# Editing a minibinder against a Streptomyces hydroxylase-domain protein

The target is the 4-hydroxyphenylacetate 3-hydroxylase C-terminal domain-containing protein from Streptomyces sp. NRRL WRC-3742.

Target sequence: MFDQVLIPWENVFCYDVDKANDFFYGSGFFYRAMFHACVRFAVKMDFLTGLLAKCLETTGTSEFRGVQSRLGEVLAYRNMFWALVDSMSHNPTTWPDGTVTPNGETAMAFRVLSSSVLPKVREIFLRDLGSALIYNNSHAKDWANPEIRPYLD

Starting binder sequence: SSEKQLKLLQFLVVQILVVLYMDSEDEEADEKYEKAIKKIFKYMDEDKLLTIEELREILEEAMDEVDFPDAEETVDMVMEKLKEIVEKNSH

Co-folded model of the target and the binder:
Amino acid sequence: MFDQVLIPWENVFCYDVDKANDFFYGSGFFYRAMFHACVRFAVKMDFLTGLLAKCLETTGTSEFRGVQSRLGEVLAYRNMFWALVDSMSHNPTTWPDGTVTPNGETAMAFRVLSSSVLPKVREIFLRDLGSALIYNNSHAKDWANPEIRPYLD
Amino acid sequence: SSEKQLKLLQFLVVQILVVLYMDSEDEEADEKYEKAIKKIFKYMDEDKLLTIEELREILEEAMDEVDFPDAEETVDMVMEKLKEIVEKNSH
């Protein structure tokens, strides 16, 4: 009937960029999202650290000192992000309105650090796995194909 | 040796999956790429070799499951280049 057809649009699909932005930051959603993202990143770092160690063992390159140092660097990043997770959960921020969120300063540290660490980890994987490819093949230059390497560079 | 070349092929596929995994921004996609990487390493831990077609299927399945754009075409192109690399290294 007409009253069923006239359901107000703003009650169903009322989206406003300014309202969405106020909701995102003013409700504590941002800090909860950063905590979840930090945990996800730390779990990913667990996998990448173990995977790097396994790849280096399998290729027979795990004994090279430069490789061991870079594995230690990846492990250090993994440990750093788990420390951020611990800080966010054990040192929550209490805001003036009484709202409690994961630590706000630590959440911002995660946001900044994750963007710089991921490229460094990617470079380590490409360098050390790429070195293994070169070591095992005298024609390794033929494998650095631009169509394949864009994901690796 | 062909065994050495298949081992190399497996590492090339893992390298591709690792890049996709690192670039992933979706937790479900992370799980799919991890699953694919773990499957390849399970064979390597047992000193077993995957065939080229089996590696292709692992890569394509992972990319399909995350709705990677043009996944089949991309996998075909990648596997063709990997076959060229393997053929070159048999001489």

All structures and outcomes here are computed predictions, not measurements, and real binding may differ.

Trial 1. With Y21A/K81E, the binder is predicted to bind far worse, so the starting sequence remains the working design. Binder Y21 rests against target K44, F47 and L48 and makes a backbone hydrogen bond to K44, whereas binder K81 only grazes the target. The variant cannot be placed reliably. Losing the aromatic ring is the likelier cause, though the two edits are not separated.

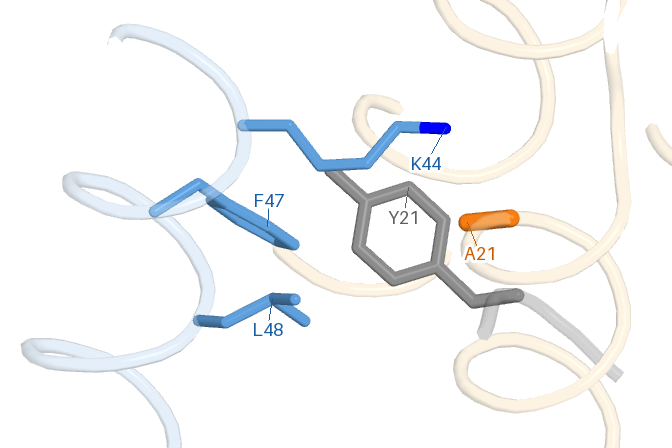
Y21A beside target K44, F47 and L48, with the old side chain gray, the new one orange and target residues blue. The close-ups each come from a single predicted structure, whose polar contacts are dashed; the text counts only contacts that most of the models share.

Trial 2. Q15I/N89I strengthens the modelled interaction and becomes the working design. Binder Q15 lies against target L126 and L129, and I15 keeps the L129 contact. At binder position 89, isoleucine gives up a hydrogen bond to target N137 and only brushes that residue. A nonpolar side chain plausibly suits the leucines near position 15, but neither edit can be credited alone.

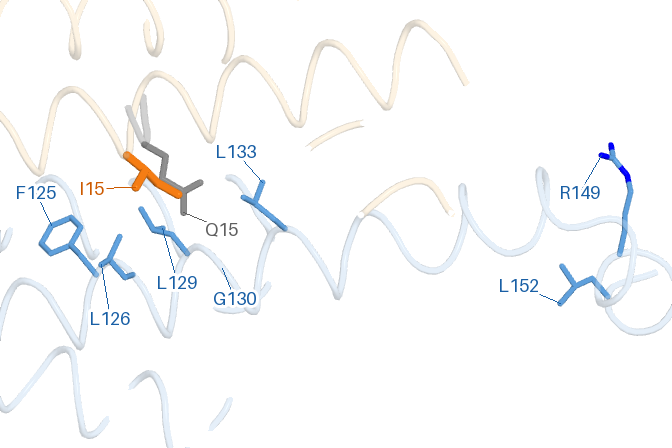
Q15I among target residues including F125, L126, L129 and L133.

Trial 3. I15E/D30T is inferior by the score and is dropped. Binder E15 still meets target L129, now putting a charge against a hydrophobic side chain, and T30 cannot keep the salt bridge from D30 to target K44. The binder also shifts, losing the backbone hydrogen bond between its Y21 and that lysine. Either edit could be responsible.

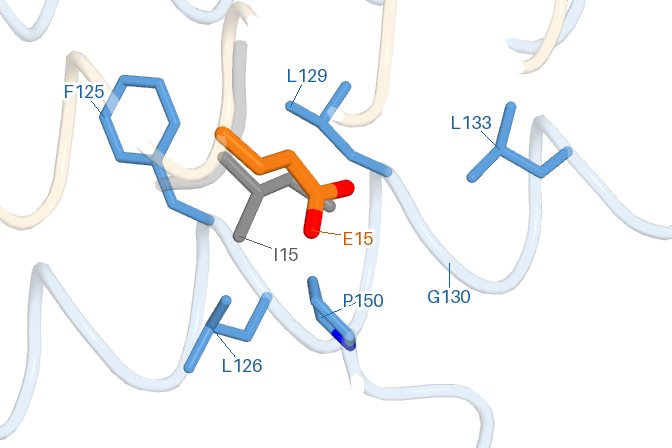
I15E with target F125, L126, L129 and L133 nearby.

Trial 4. After M22D/F41A, the modelled interaction gets much weaker, and the working design stands. Binder M22 nestles among target L48, L118, V121, R122 and F125, while binder F41 covers target L51, K54 and C55. The variant has no dependable placement. Putting a carboxylate into one largely nonpolar patch while taking a ring off another probably undermines both helices' hold.

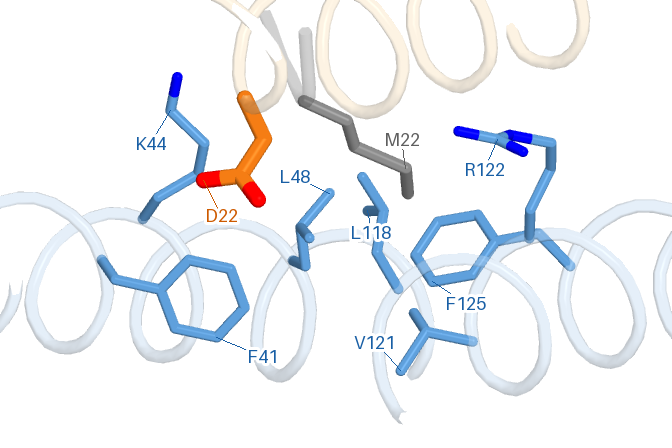
M22D surrounded by target residues including L48, L118, V121, R122 and F125.

Trial 5. L8P/F11M is predicted to bind about as well as the working design and is not kept. Binder L8 touches target L133, but P8 finds no lasting partner. As the binder shifts, M11 meets target C55 and T58 where F11 met T59 and L133. Proline usually strains a helix, but may be tolerated this near the start of the chain.

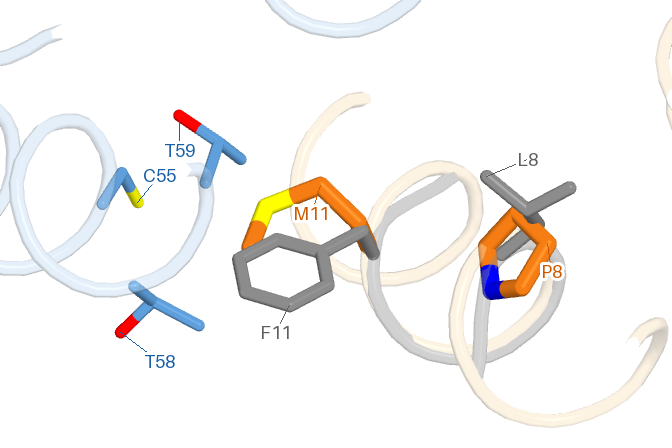
F11M and L8P with target C55, T58 and T59, the old binder overlaid on the new pose.

Trial 6. L8A/I37V leaves the modelled interaction essentially unchanged, and neither edit is carried forward. Binder A8 only skims target L133, again suggesting that L8 contributes little. Binder V37 reaches target F47 and L51 just as isoleucine does, so a slightly smaller branched hydrophobic residue appears adequate there.

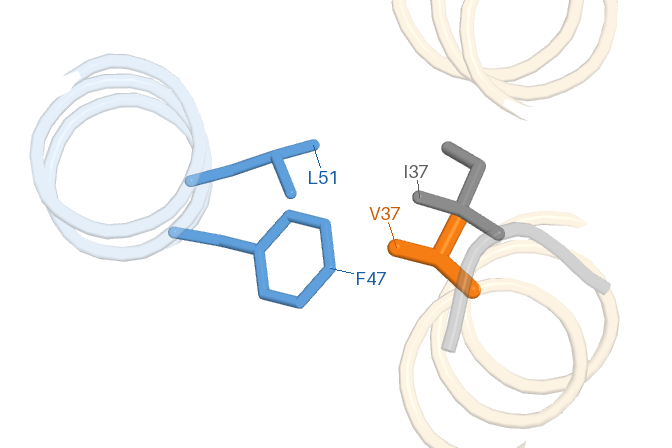
I37V next to target F47 and L51.

Trial 7. Y21N/H91R is far inferior by the score and is discarded. Binder H91, at the chain's end, has only marginal contact with target K141, so suspicion again falls on Y21. No trustworthy complex emerges to inspect, but a short polar asparagine is unlikely to replace a ring lying across target K44, F47 and L48.

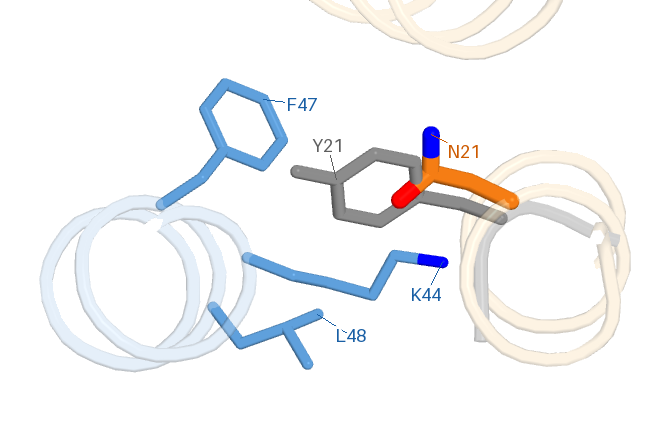
Y21N near target K44, F47 and L48, the variant overlaid on the earlier pose.

Trial 8. S24W/M44L/S90H is predicted to bind far worse and is set aside. Binder S24, in the loop after the first helix, makes a backbone hydrogen bond to target K44. Binder M44 hardly reaches target T58, and binder S90 has no stable partner. The variant's position is uncertain. Tryptophan may crowd or reshape the loop, although the other edits could contribute.

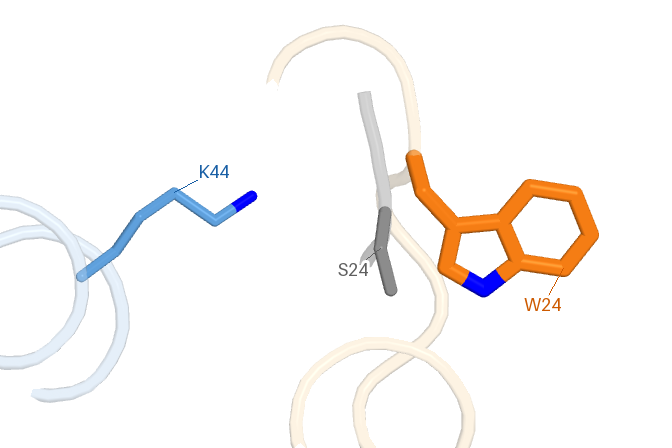
S24W alongside target K44.

Trial 9. V19I/D23Q comes out about level by the score, so the working design stays. Binder position 19 makes only glancing contact with target L126 as either valine or isoleucine. Neutral Q23 loses the salt bridge between binder D23 and target R122. That pair may be worth little, as often happens when water competes for the charges.

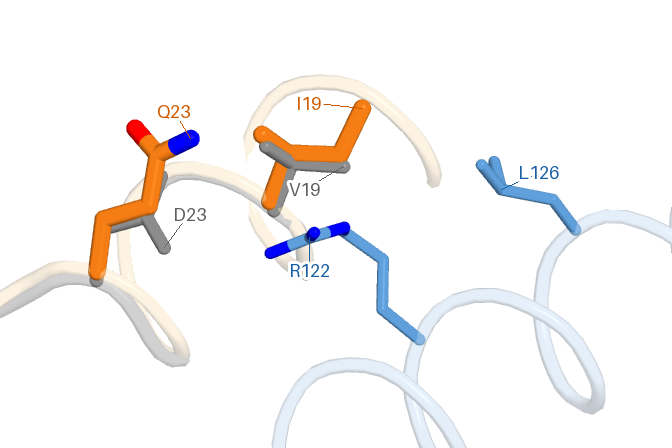
V19I and D23Q with target R122 and L126.

Trial 10. With E25L/I37L, the modelled interaction gets weaker, and both edits are dropped. Binder position 25 still only brushes target R40, and binder L37 retains target F47 and L51. Binder D30 even gains a salt bridge to target R40, so the contacts do not explain the decline. Leucine's different branching at 37, or the lost negative charge at 25, might matter.

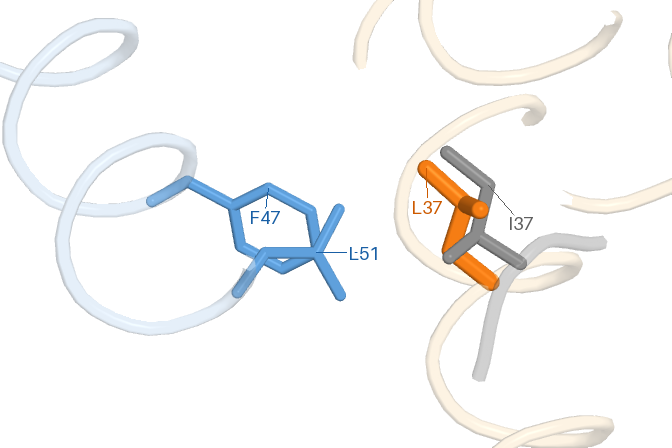
I37L beside target F47 and L51.

Trial 11. Y21E/I89N is predicted to bind far worse and is not adopted. The variant has no reliable binding position. I89N merely restores the starting residue near target N137, whereas Y21E swaps a ring for a charge beside hydrophobic target F47 and L48. Alanine, asparagine and glutamate at binder position 21 all accompany large losses, which points to the tyrosine.

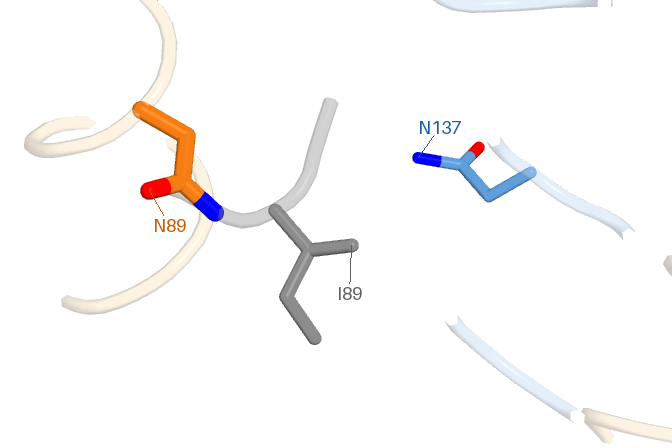
I89N near target N137, the variant overlaid on the earlier pose.

Trial 12. F11T/S24D makes the modelled interaction much weaker, leaving the working design as it is. Threonine offers far less surface than binder F11 presents to target T59 and L133, and aspartate may disturb the loop where binder S24 bonds to target K44. Without a credible model of the new complex, and with both positions changed, the cause stays open.

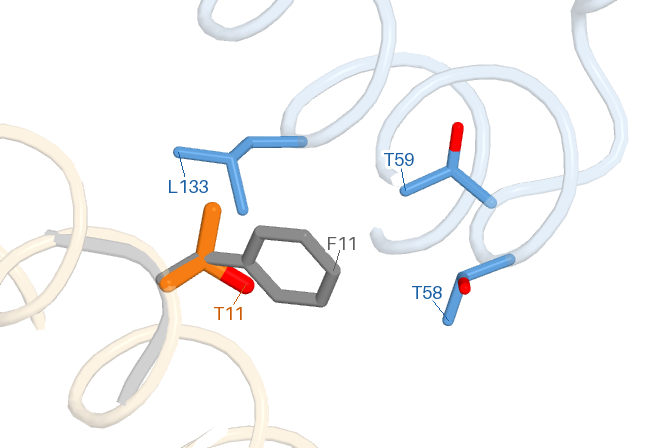
F11T with target T58, T59 and L133, the variant overlaid on the earlier pose.

Trial 13. By the score, E25D/K38Y is inferior, and it is not retained. Binder Y38 lies against target F47, as K38 does, and binder D25 remains at the fringe of target R40. These contacts offer no clear reason for the loss. Placing an aromatic ring beside another evidently does not guarantee a gain.

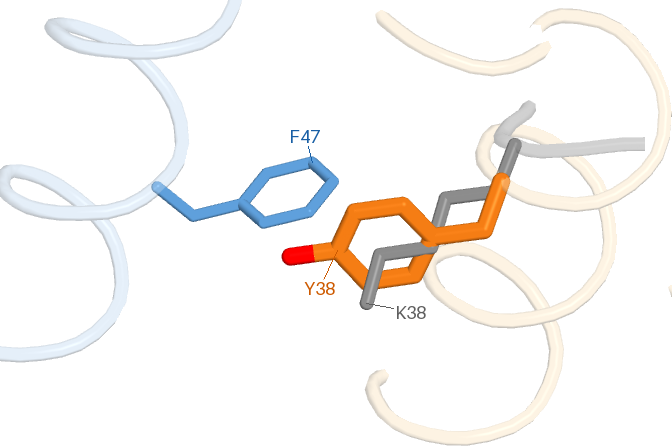
K38Y next to target F47.

Trial 14. The E34W/I89Y variant is predicted to bind far worse and is discarded. Binder W34 keeps the contact of E34 with target F47 and adds target L51, but binder I37 and K38 both lose F47. The bulky indole may displace its own neighbors from that ring. Binder Y89 also loses the light contact of I89 with target N137 and K141, so it may share responsibility.

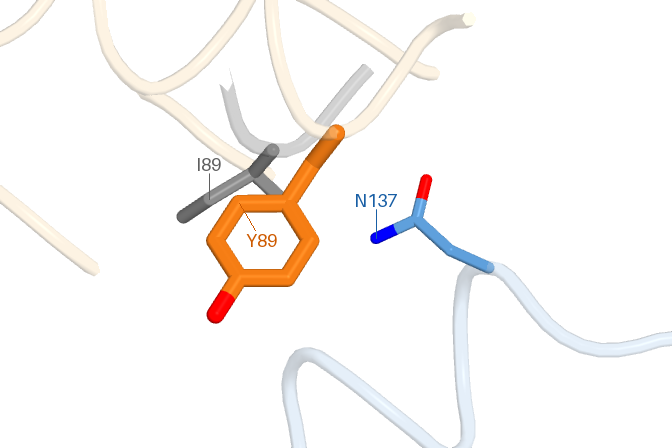
I89Y shown with target N137.

Trial 15. V18A/V19M/D45E is superior by the score and becomes the working design. Where binder V19 scarcely meets target L126, the longer M19 lies against target R122, F125 and L126. Binder A18 keeps target F125, and binder E45 preserves the salt bridge to target K54 as the binder shifts. Methionine's reach is an attractive explanation, perhaps helped by room freed at 18, but no edit is isolated.

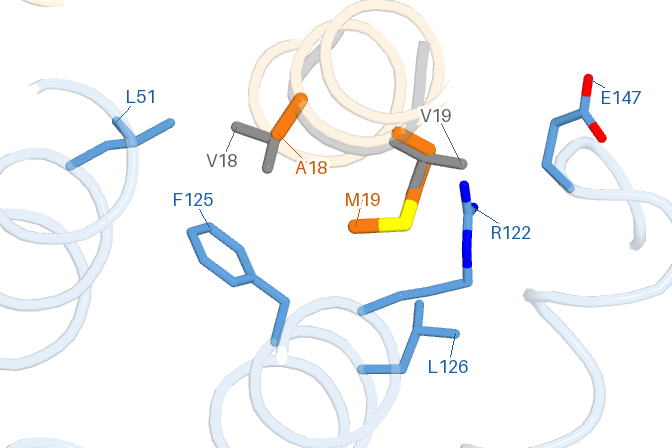
V19M and V18A with target L51, R122, F125, L126 and E147, the old binder overlaid on the new pose.

Trial 16. With I16K/S90A, the binder is predicted to bind better, and both edits join the working design. Neither position holds a consistent target contact before or after, so the contacts leave the gain unexplained. The effect could be indirect, since lysine suits an exposed surface better than isoleucine and alanine favors a helix more than serine.

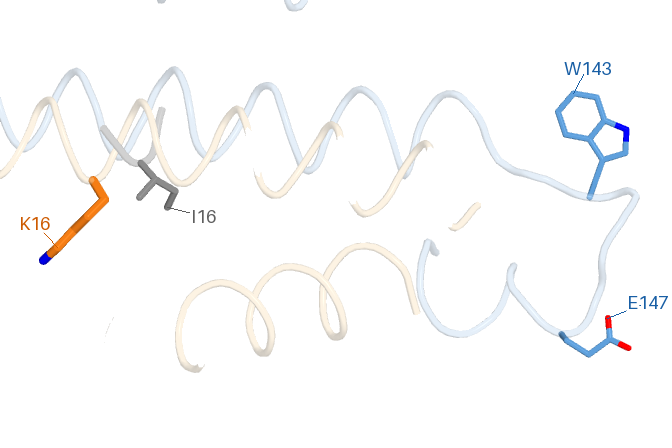
I16K shown with target W143 and E147.

Trial 17. D23E/I37Q weakens the modelled interaction and is dropped. Binder E23 maintains the salt bridge to target R122, but binder Q37 touches only target F47, where I37 also touches L51. A polar amide is probably a poor match for this hydrophobic pair, although an effect of D23E cannot be excluded.

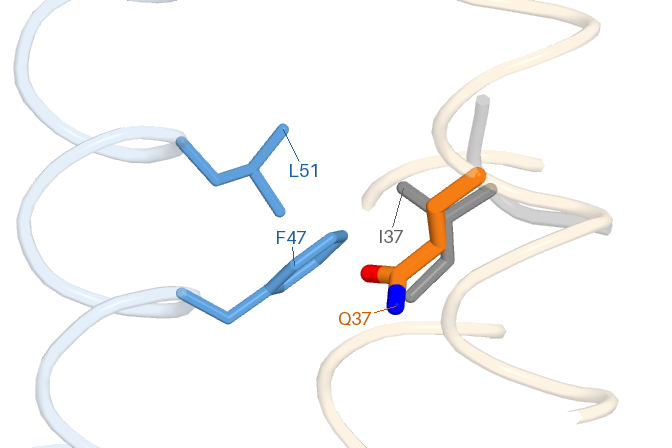
I37Q beside target F47 and L51.

The best design is the working design from trial 16. It carries Q15I/I16K/V18A/V19M/D45E/N89I/S90A and is predicted to bind far better than the start.

Final binder sequence: SSEKQLKLLQFLVVIKLAMLYMDSEDEEADEKYEKAIKKIFKYMEEDKLLTIEELREILEEAMDEVDFPDAEETVDMVMEKLKEIVEKIAH

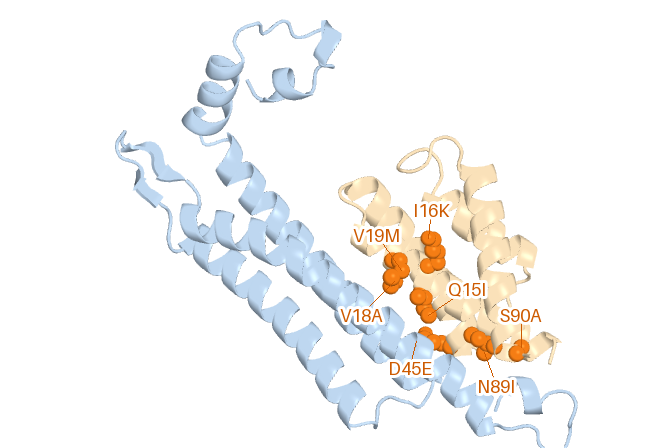
The final complex, with the target pale blue, the binder pale orange and side chains that differ from the start as orange spheres.

The predictions favor a binder whose first two helices cover the target's hydrophobic helical surface. On the first, they favor an aromatic Y21 against target K44, F47 and L48, and a flexible, nonpolar M22 among target L48, L118, V121 and F125. Binder I15 against target L129 and M19 reaching target F125 and L126 extend this surface, and position 11 appears to need a sizeable hydrophobic residue such as phenylalanine or methionine. On the second helix, they favor isoleucine or valine at 37 against target F47 and L51, and binder F41 over target L51, K54 and C55.

Around that core, the favored design keeps a small S24 in its loop and acidic residues at 30 and 45, facing target K44 and K54. Binder L8 and the salt bridge from binder D23 seem more dispensable. The predictions argue against polar or charged replacements at binder positions 11, 15, 21, 22 and 37, against trimming the rings at 21 and 41, and against tryptophan at 24 or 34. Because every trial combines edits, each of these preferences remains an inference.